Engineer: The target is a HEAT repeat protein from Pseudonocardia, possibly just one domain of it: MRIRESEVAAAERLVERLVDRGDDEAVAELRALASRGDAYATEVLVAMSDPQTAEAVRARAHKGDRHAQDLVVEWLIDPGDPEAVPELRTYAEAGNGYAEEQLVRLLFHQGDEQAATELRARAEAGNSYAAILLVRLLFERGDQASVTELQALADAGDRYASTRLATLLTADRESGADS

The starting design is a 70-residue minibinder: NELLRLYFRFRRLLREDPSVNVAFEVVKDSPYAEKFREFFDEEIEFSYSPLNEEFLIKLFRRFVIRMLRQ

Predicted starting complex, target first:
């Protein structure tokens, strides 16, 4: 099925007018567009927290639909939800790199020992994003154990660890005087 | 609702001019300008992708969600 650029723009302007109206009839029209496969109407309904659309999008994501997975990751995952990490991991294991990036970010923000362990494992498996965030987590903790680990990473050639360690040592020298 | 309107305006404008400046112009006179700057700086540090249209749309979408959930 082919859609010309002018037809795409017109369809998007219709969706935007429906968002501006925001009444029950506009939502019903958005749902009709989404049920016919309009991706923009689907995203709008997800952003508006329409529960029927959210459920349908999650179902498609579970079946491997990459665009649906991206919508779940972007709009529907609540970082405070205990199900957030397991859901992101499911999509990441299915090969969704965007989900893996968001998983790694969520682990960084949780920052507990279990999260750090998974960040470390993913960094060792070659995820450079996880390696960067692990270094940031250790830098932000700044305790003796974290500095020791940063030193070990720097000795192993991790230049992000080297940079962060240098910053900590410089700050330590500048504030090392007894206050 | 205002954040969703900003997001859809951003999307339209970015299609015409896929630049970082569009994102900052959209939020410039809103109460979100400073928070968006902080968010953008954080996101750039986390990402290795080029600053193309798709990246900027996803970045702004993540910002909208963060603000809606605050």
């Amino acid at each position: 099925m082919r859609i010309r650029e002018s037809e795409v723009a017109a369809a998007e302007r219709l969706v935007e007018r429906l968002v501006d109206r925001g009444d029950d009839e506009a939502v019903a029209e958005l749902r009709a567009l989404a049920s016919r496969g309009d991706a923009y109407a689907t995203e709008v309904l997800v952003a508006m927290s329409d529960p029927q659309t959210a459920e349908a999008v999650r179902a498609r994501a579970h079946k491997g639909d990459r665009h649906a997975q991206d919508l779940v990751v972007e709009w529907l995952i609540d970082p405070g939800d205990p199900e957030a990490v397991p859901e992101l991991r499911t999509y990441a294991e299915a090969g969704n790199g965007y989900a893996e990036e968001q998983l790694v970010r969520l682990l960084f923000h949780q920052g507990d020992e279990q999260a750090a362990t998974e960040l470390r494992a993913r960094a060792e498996a070659g995820n450079s994003y996880a390696a960067i965030l692990l270094v940031r987590l250790l830098f932000e903790r700044g305790d003796q154990a974290s500095v020791t680990e940063l030193q070990a990473l720097a000795d192993a050639g991790d230049r992000y660890a080297s940079t962060r360690l240098a910053t900590l040592l410089t700050a330590d020298r500048e504030s090392g005087a007894d206050s | 609702n205002e954040l969703l309107r900003l997001y859809f305006r951003f999307r339209r404008l970015l299609r015409e001019d896929p630049s970082v400046n569009v994102a900052f112009e959209v939020v410039k006179d809103s109460p979100y300008a400073e928070k968006f700057r902080e968010f953008f700086d954080e996101e750039i540090e986390f990402s290795y992708s080029p600053l193309n249209e798709e990246f900027l749309i996803k970045l702004f979408r993540r910002f909208v969600i963060r603000m809606l959930r605050q």

Where does it sit?

Analyst: On a mostly helical surface. The binder's first helix lies against target Tyr40, Val44 and Ala47, with acidic residues nearby. Its fourth helix covers target Trp75, and its third reaches target Arg105, Phe108 and Arg136. All structures and binding changes here are model predictions, not observations.

Engineer: Each variant is compared with the best design so far, the reference. What happens with Ser47→Leu/Arg69→Tyr? Binder Ser47 is in a loop with no steady target contact, while Arg69, on the fourth helix, hydrogen-bonds to the backbone of target Ile77 and rests against Asp78.

Analyst: Computed binding goes down, and the variant cannot be placed with confidence. Arginine plausibly suits that acidic target loop better than tyrosine, though either substitution could be responsible.

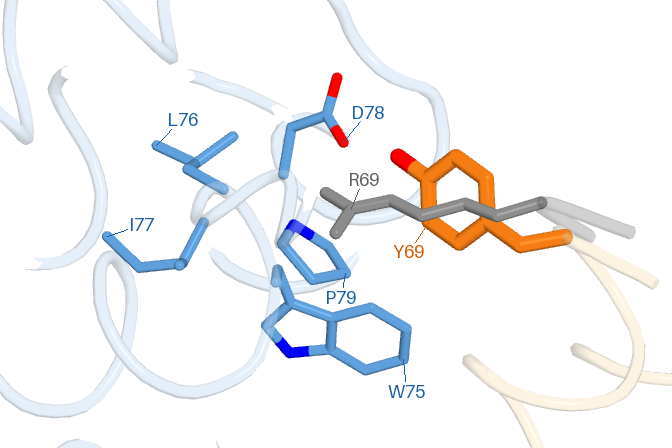
Arg69→Tyr beside target Trp75, Ile77 and Asp78, with the old side chain gray, the new one orange and target residues blue. Here and below, any dashes link polar atoms that lie close in one sampled model; a bond that most other predictions lack is treated as absent in the text.

Engineer: And Phe8→Asp? This first-helix phenylalanine lies against target Tyr40 and Val44.

Analyst: That lowers computed binding, leaving no reliable pose. Aspartate probably fails to cover the hydrophobic patch, and it brings negative charge to an already acidic neighborhood.

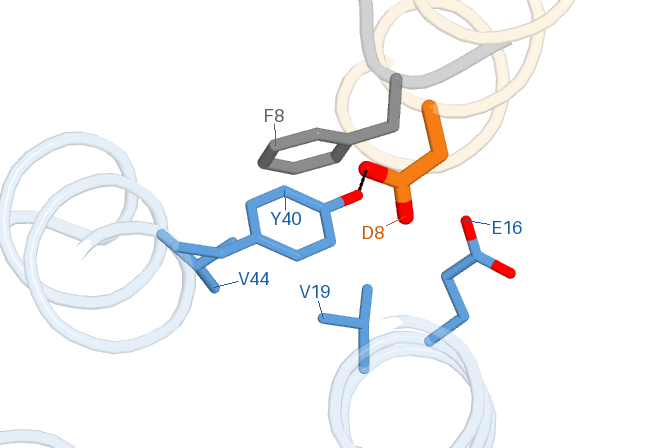
Phe8→Asp with target Glu16, Val19, Tyr40 and Val44.

Engineer: Binder Glu43, on the third helix, forms a salt bridge with target Arg105. What about Glu43→Asp?

Analyst: Computed binding holds about level, so the reference keeps glutamate. Aspartate makes the same bridge, suggesting that the position tolerates a shorter acid.

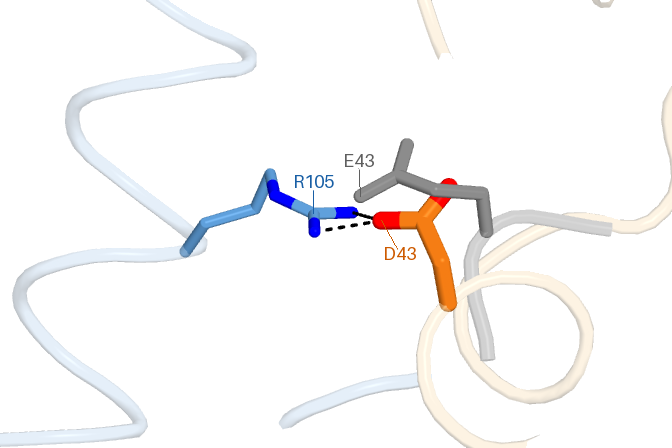
Binder Glu43→Asp with target Arg105.

Engineer: Take Lys58→Arg/Val64→Leu, both on the fourth helix. Lys58 leans on target Tyr98, and Val64 on Trp75.

Analyst: Computed binding goes up, and this becomes the reference. Arg58 keeps Tyr98 and adds a salt bridge to target Asp70, while Leu64 stays on Trp75. Elsewhere, binder Tyr48 meets target Ile132, although binder Leu4 and Tyr7 lose some packing. Arginine's reach and leucine's extra bulk may both help, but their shares cannot be separated.

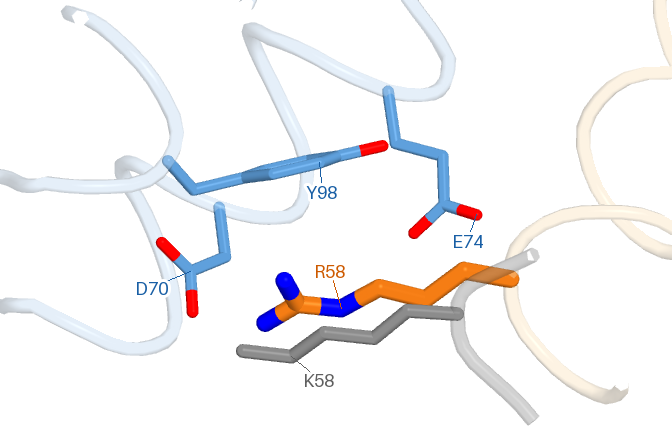
Lys58→Arg with target Asp70, Glu74 and Tyr98.

Engineer: How does Leu64→Ile/Arg69→Phe fare? Leu64 touches target Trp75, and Arg69 now hydrogen-bonds to the backbone of both Trp75 and Ile77.

Analyst: It goes down in computed binding, with no dependable pose. Phenylalanine cannot donate those hydrogen bonds, and isoleucine branches closer to the backbone than leucine, which may alter the fit. Either could matter.

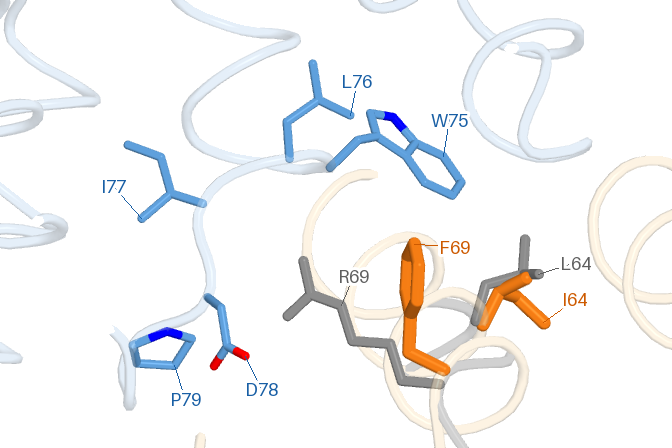
Arg69→Phe and Leu64→Ile laid onto the earlier design's pose, with target Trp75 through Pro79.

Engineer: What about Arg58→Gly/Leu64→Pro? That replaces the residue touching target Asp70 and Tyr98, and the leucine on Trp75.

Analyst: Computed binding falls sharply, and the placement is uncertain. Glycine has no side chain and makes a helix flexible, while proline interrupts its backbone hydrogen bonds. The fourth helix itself may be destabilized.

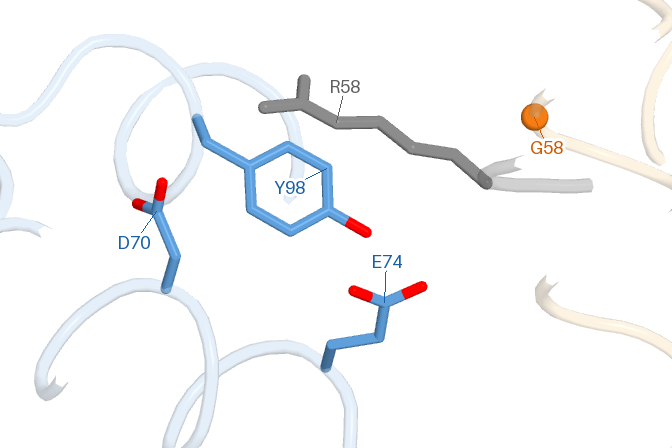
Arg58→Gly laid onto the earlier design's pose, with target Asp70, Glu74 and Tyr98.

Engineer: In Arg5→Glu/Glu43→Ala, both old residues form salt bridges: binder Arg5, on the first helix, with target Asp20, and binder Glu43 with target Arg105. What follows?

Analyst: A drop in computed binding, without a trustworthy pose. Glu5 would face a like charge, and alanine cannot pair with Arg105. Lost charge complementarity is the likely cause, though which side matters more is unresolved.

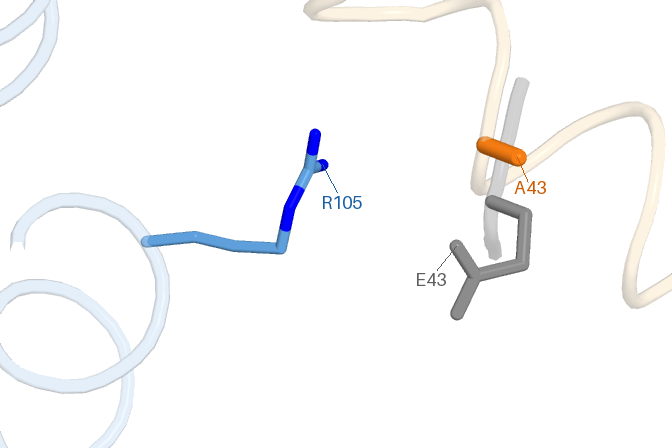
Binder Glu43→Ala with target Arg105.

Engineer: Leu4, near the start of the first helix, only grazes target Val19, Ala47 and Met48. What does Leu4→Phe do?

Analyst: It raises computed binding and is carried forward. Phe4 settles against those same residues, so the larger ring appears to fill hydrophobic space that leucine left open. The backbone of binder Glu45 also gains a hydrogen bond to target Arg136, while Arg58's bridge to Asp70 drops out of this structure.

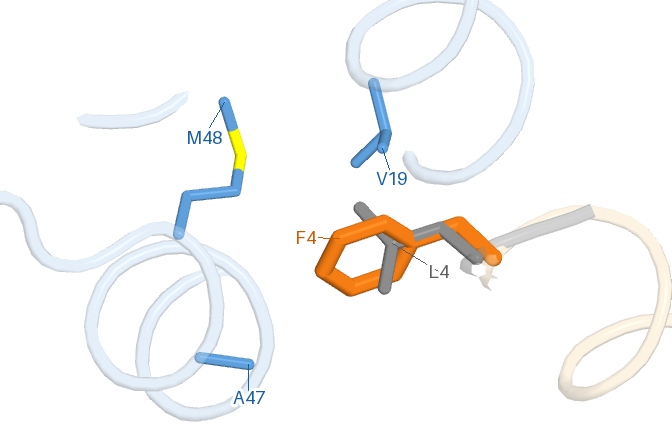
Leu4→Phe with target Val19, Ala47 and Met48.

Engineer: And Phe8→Ile/Leu64→Ile? In this reference, Phe8 contacts target Glu16, Val19, Tyr40 and Val44, and Leu64 sits on Trp75.

Analyst: Computed binding goes down a long way. Ile8 keeps Glu16 and Tyr40 but loses both valines, while Ile64 still touches Trp75. Gains elsewhere, including a salt bridge from binder Arg11 to target Glu43, do not compensate. Position 8 may need a broad ring as well as hydrophobicity, but Ile64 could share the blame.

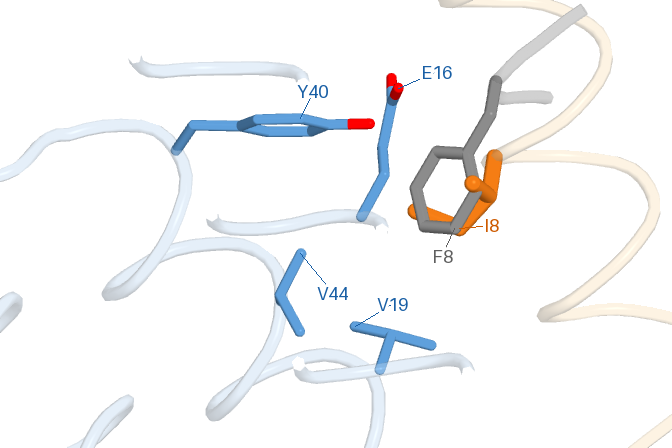
Phe8→Ile with target Glu16, Val19, Tyr40 and Val44.

Engineer: Consider Tyr7→Trp/Ile65→Val. Tyr7, on the first helix, hydrogen-bonds to target Glu43, and Ile65, on the fourth, rests on Trp75.

Analyst: Here computed binding goes up, and both substitutions join the reference. Trp7 gives up the hydrogen bond but spreads across target Glu43, Val44, Ala47 and Trp75. Val65 retains its Trp75 contact. The indole's wider coverage is a plausible explanation, although it is not isolated from the valine.

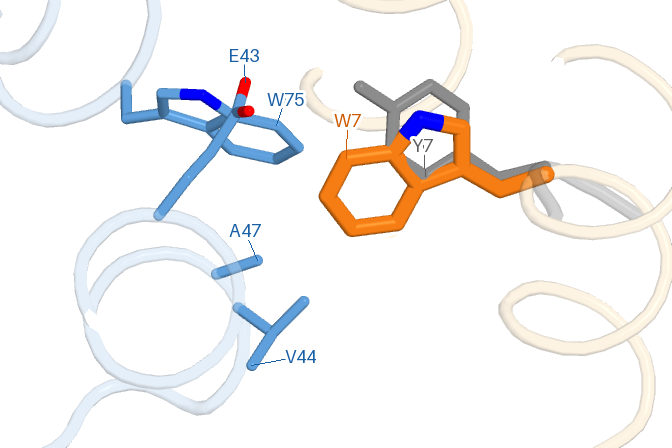
Tyr7→Trp with target Glu43, Val44, Ala47 and Trp75.

Engineer: What of Arg62→Trp/Leu68→Asn, on the fourth helix? Arg62 hydrogen-bonds to target Tyr98 but lies near the like-charged Arg105. Leu68 just brushes target Ala47 and Trp75.

Analyst: The loss in computed binding is large, and no convincing pose emerges. Any relief from repulsion seems outweighed. Tryptophan may be too bulky for this polar spot, or asparagine may weaken the helix and its hydrophobic face.

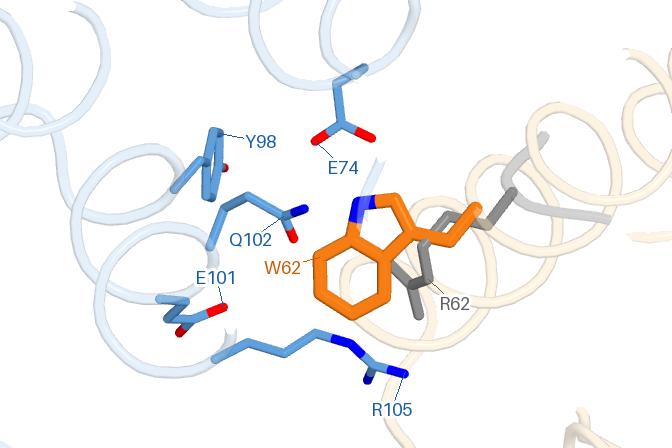
Arg62→Trp with target Glu74, Tyr98, Glu101, Gln102 and Arg105.

Engineer: Binder Glu45, on the third helix, has a salt bridge to target Arg136. How about Glu45→Lys?

Analyst: Computed binding goes down. Lys45 hardly reaches Arg136, as expected when an attractive pair becomes two positive charges.

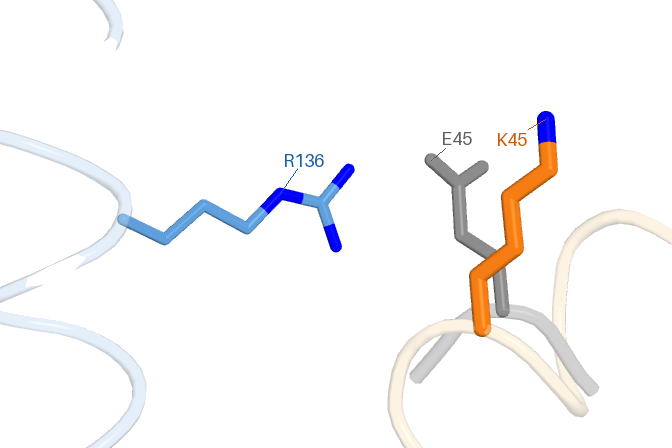
Glu45→Lys with target Arg136.

Engineer: And Arg58→Ala/Leu64→Ile? Arg58 again bridges to target Asp70 and lies against Tyr98, while Leu64 contacts Trp75.

Analyst: That brings a steep fall in computed binding. Ala58 loses the bridge and scarcely touches Tyr98, while Ile64 remains on Trp75. Binder Trp7 also loses target Glu43, Val44 and Ala47, although Phe8 and Arg11 gain contacts. Shortening residue 58 may let the binder shift. However, every variant with Ile64 so far has gone down, always alongside another substitution, so both remain suspects.

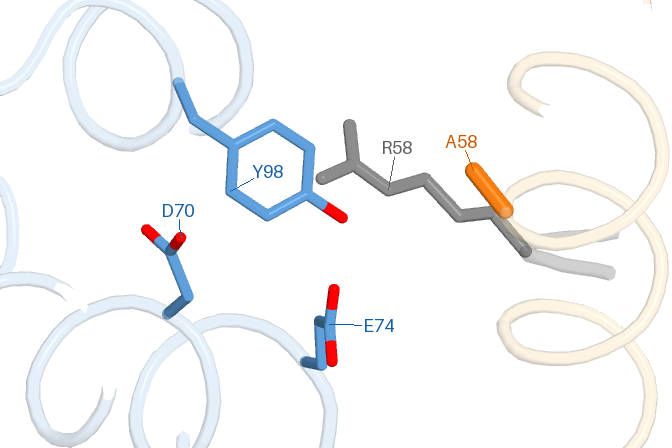
Arg58→Ala with target Asp70, Glu74 and Tyr98.

Engineer: What about Glu16→Lys/Ile57→Thr? These binder residues, on the first and fourth helices, have no steady contact with the target.

Analyst: Computed binding goes up, making this the reference. Neither new residue contacts the target steadily, and binder Glu45 even loses its salt bridge to Arg136. The contacts do not explain the gain. A more positive binder might suit this acidic target, but that is conjecture.

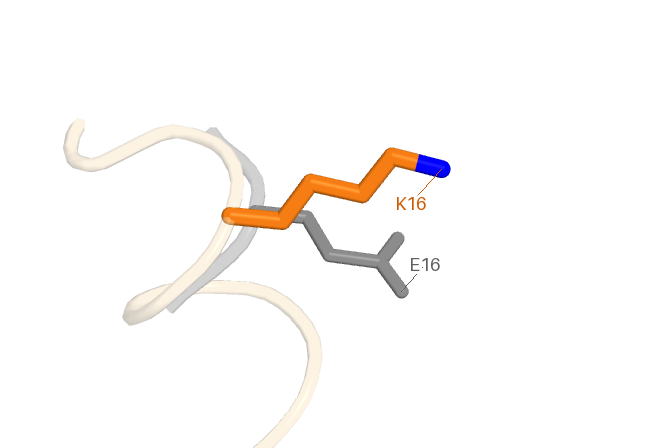
Binder Glu16→Lys, with no target residue close enough to be drawn.

Engineer: How does Phe8→His/Glu38→Asp compare? Phe8 lies against target Glu16, Val19 and Tyr40, while binder Glu38, on the third helix, has no lasting target contact.

Analyst: Computed binding drops heavily. His8 touches target Glu12 and Glu16 but leaves Val19 and Tyr40. Binder Trp7 moves onto Tyr40, losing Val44, Ala47 and Trp75. A smaller, more polar ring probably anchors the first helix less well, consistent with the other substitutions at position 8, though Asp38 may contribute.

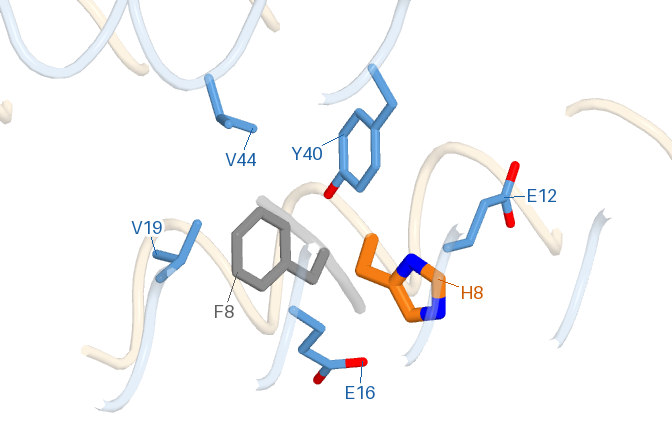
Phe8→His with target Glu12, Glu16, Val19, Tyr40 and Val44.

Engineer: Which design comes out best overall?

Analyst: The one carrying Leu4→Phe/Tyr7→Trp/Glu16→Lys/Ile57→Thr/Lys58→Arg/Val64→Leu/Ile65→Val. Its computed binding is far above the starting design's, and its predicted interface is confident. Its sequence is: NELFRLWFRFRRLLRKDPSVNVAFEVVKDSPYAEKFREFFDEEIEFSYSPLNEEFLTRLFRRFLVRMLRQ

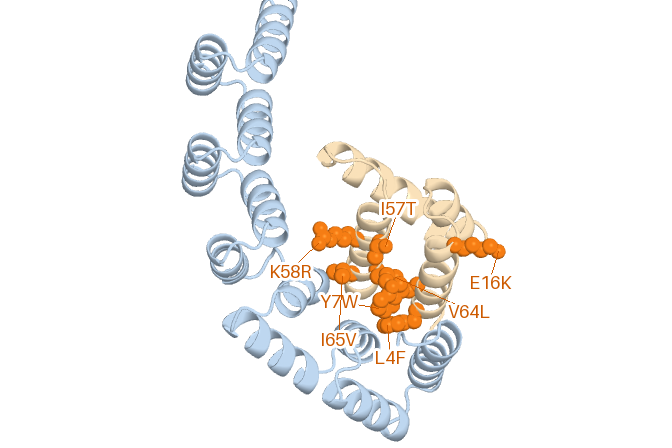
The whole final complex, with the target pale blue, the binder pale orange and the side chains that differ from the start as orange spheres.

Engineer: So what does this target want from a binder?

Analyst: The predictions favor large aromatic side chains on the first helix: Phe4 against target Val19, Ala47 and Met48, Trp7 reaching from Val44 to Trp75, and Phe8 on Val19 and Tyr40. On the fourth helix, they favor aliphatic Leu64 and Val65 against target Trp75. Binder Phe46, on target Phe108 and Leu133, and Tyr48, on Tyr129 and Ile132, extend the packing, though neither is varied here.

Around that core, the favored design matches charges. Binder arginines 5, 11, 12 and 15 face target Asp20, Glu12 and Glu16. Arg58 pairs with target Asp70, Arg61 with target Glu43, and Arg69 hydrogen-bonds to the backbone of target Trp75 and Ile77. Either acid at binder position 43 suits target Arg105.

The predictions argue most directly against aspartate at position 8 and lysine at 45. From paired substitutions, they also discourage other smaller residues at 8, shortening 58, isoleucine at 64, aromatic replacements for Arg62 or Arg69, and glycine or proline within the fourth helix.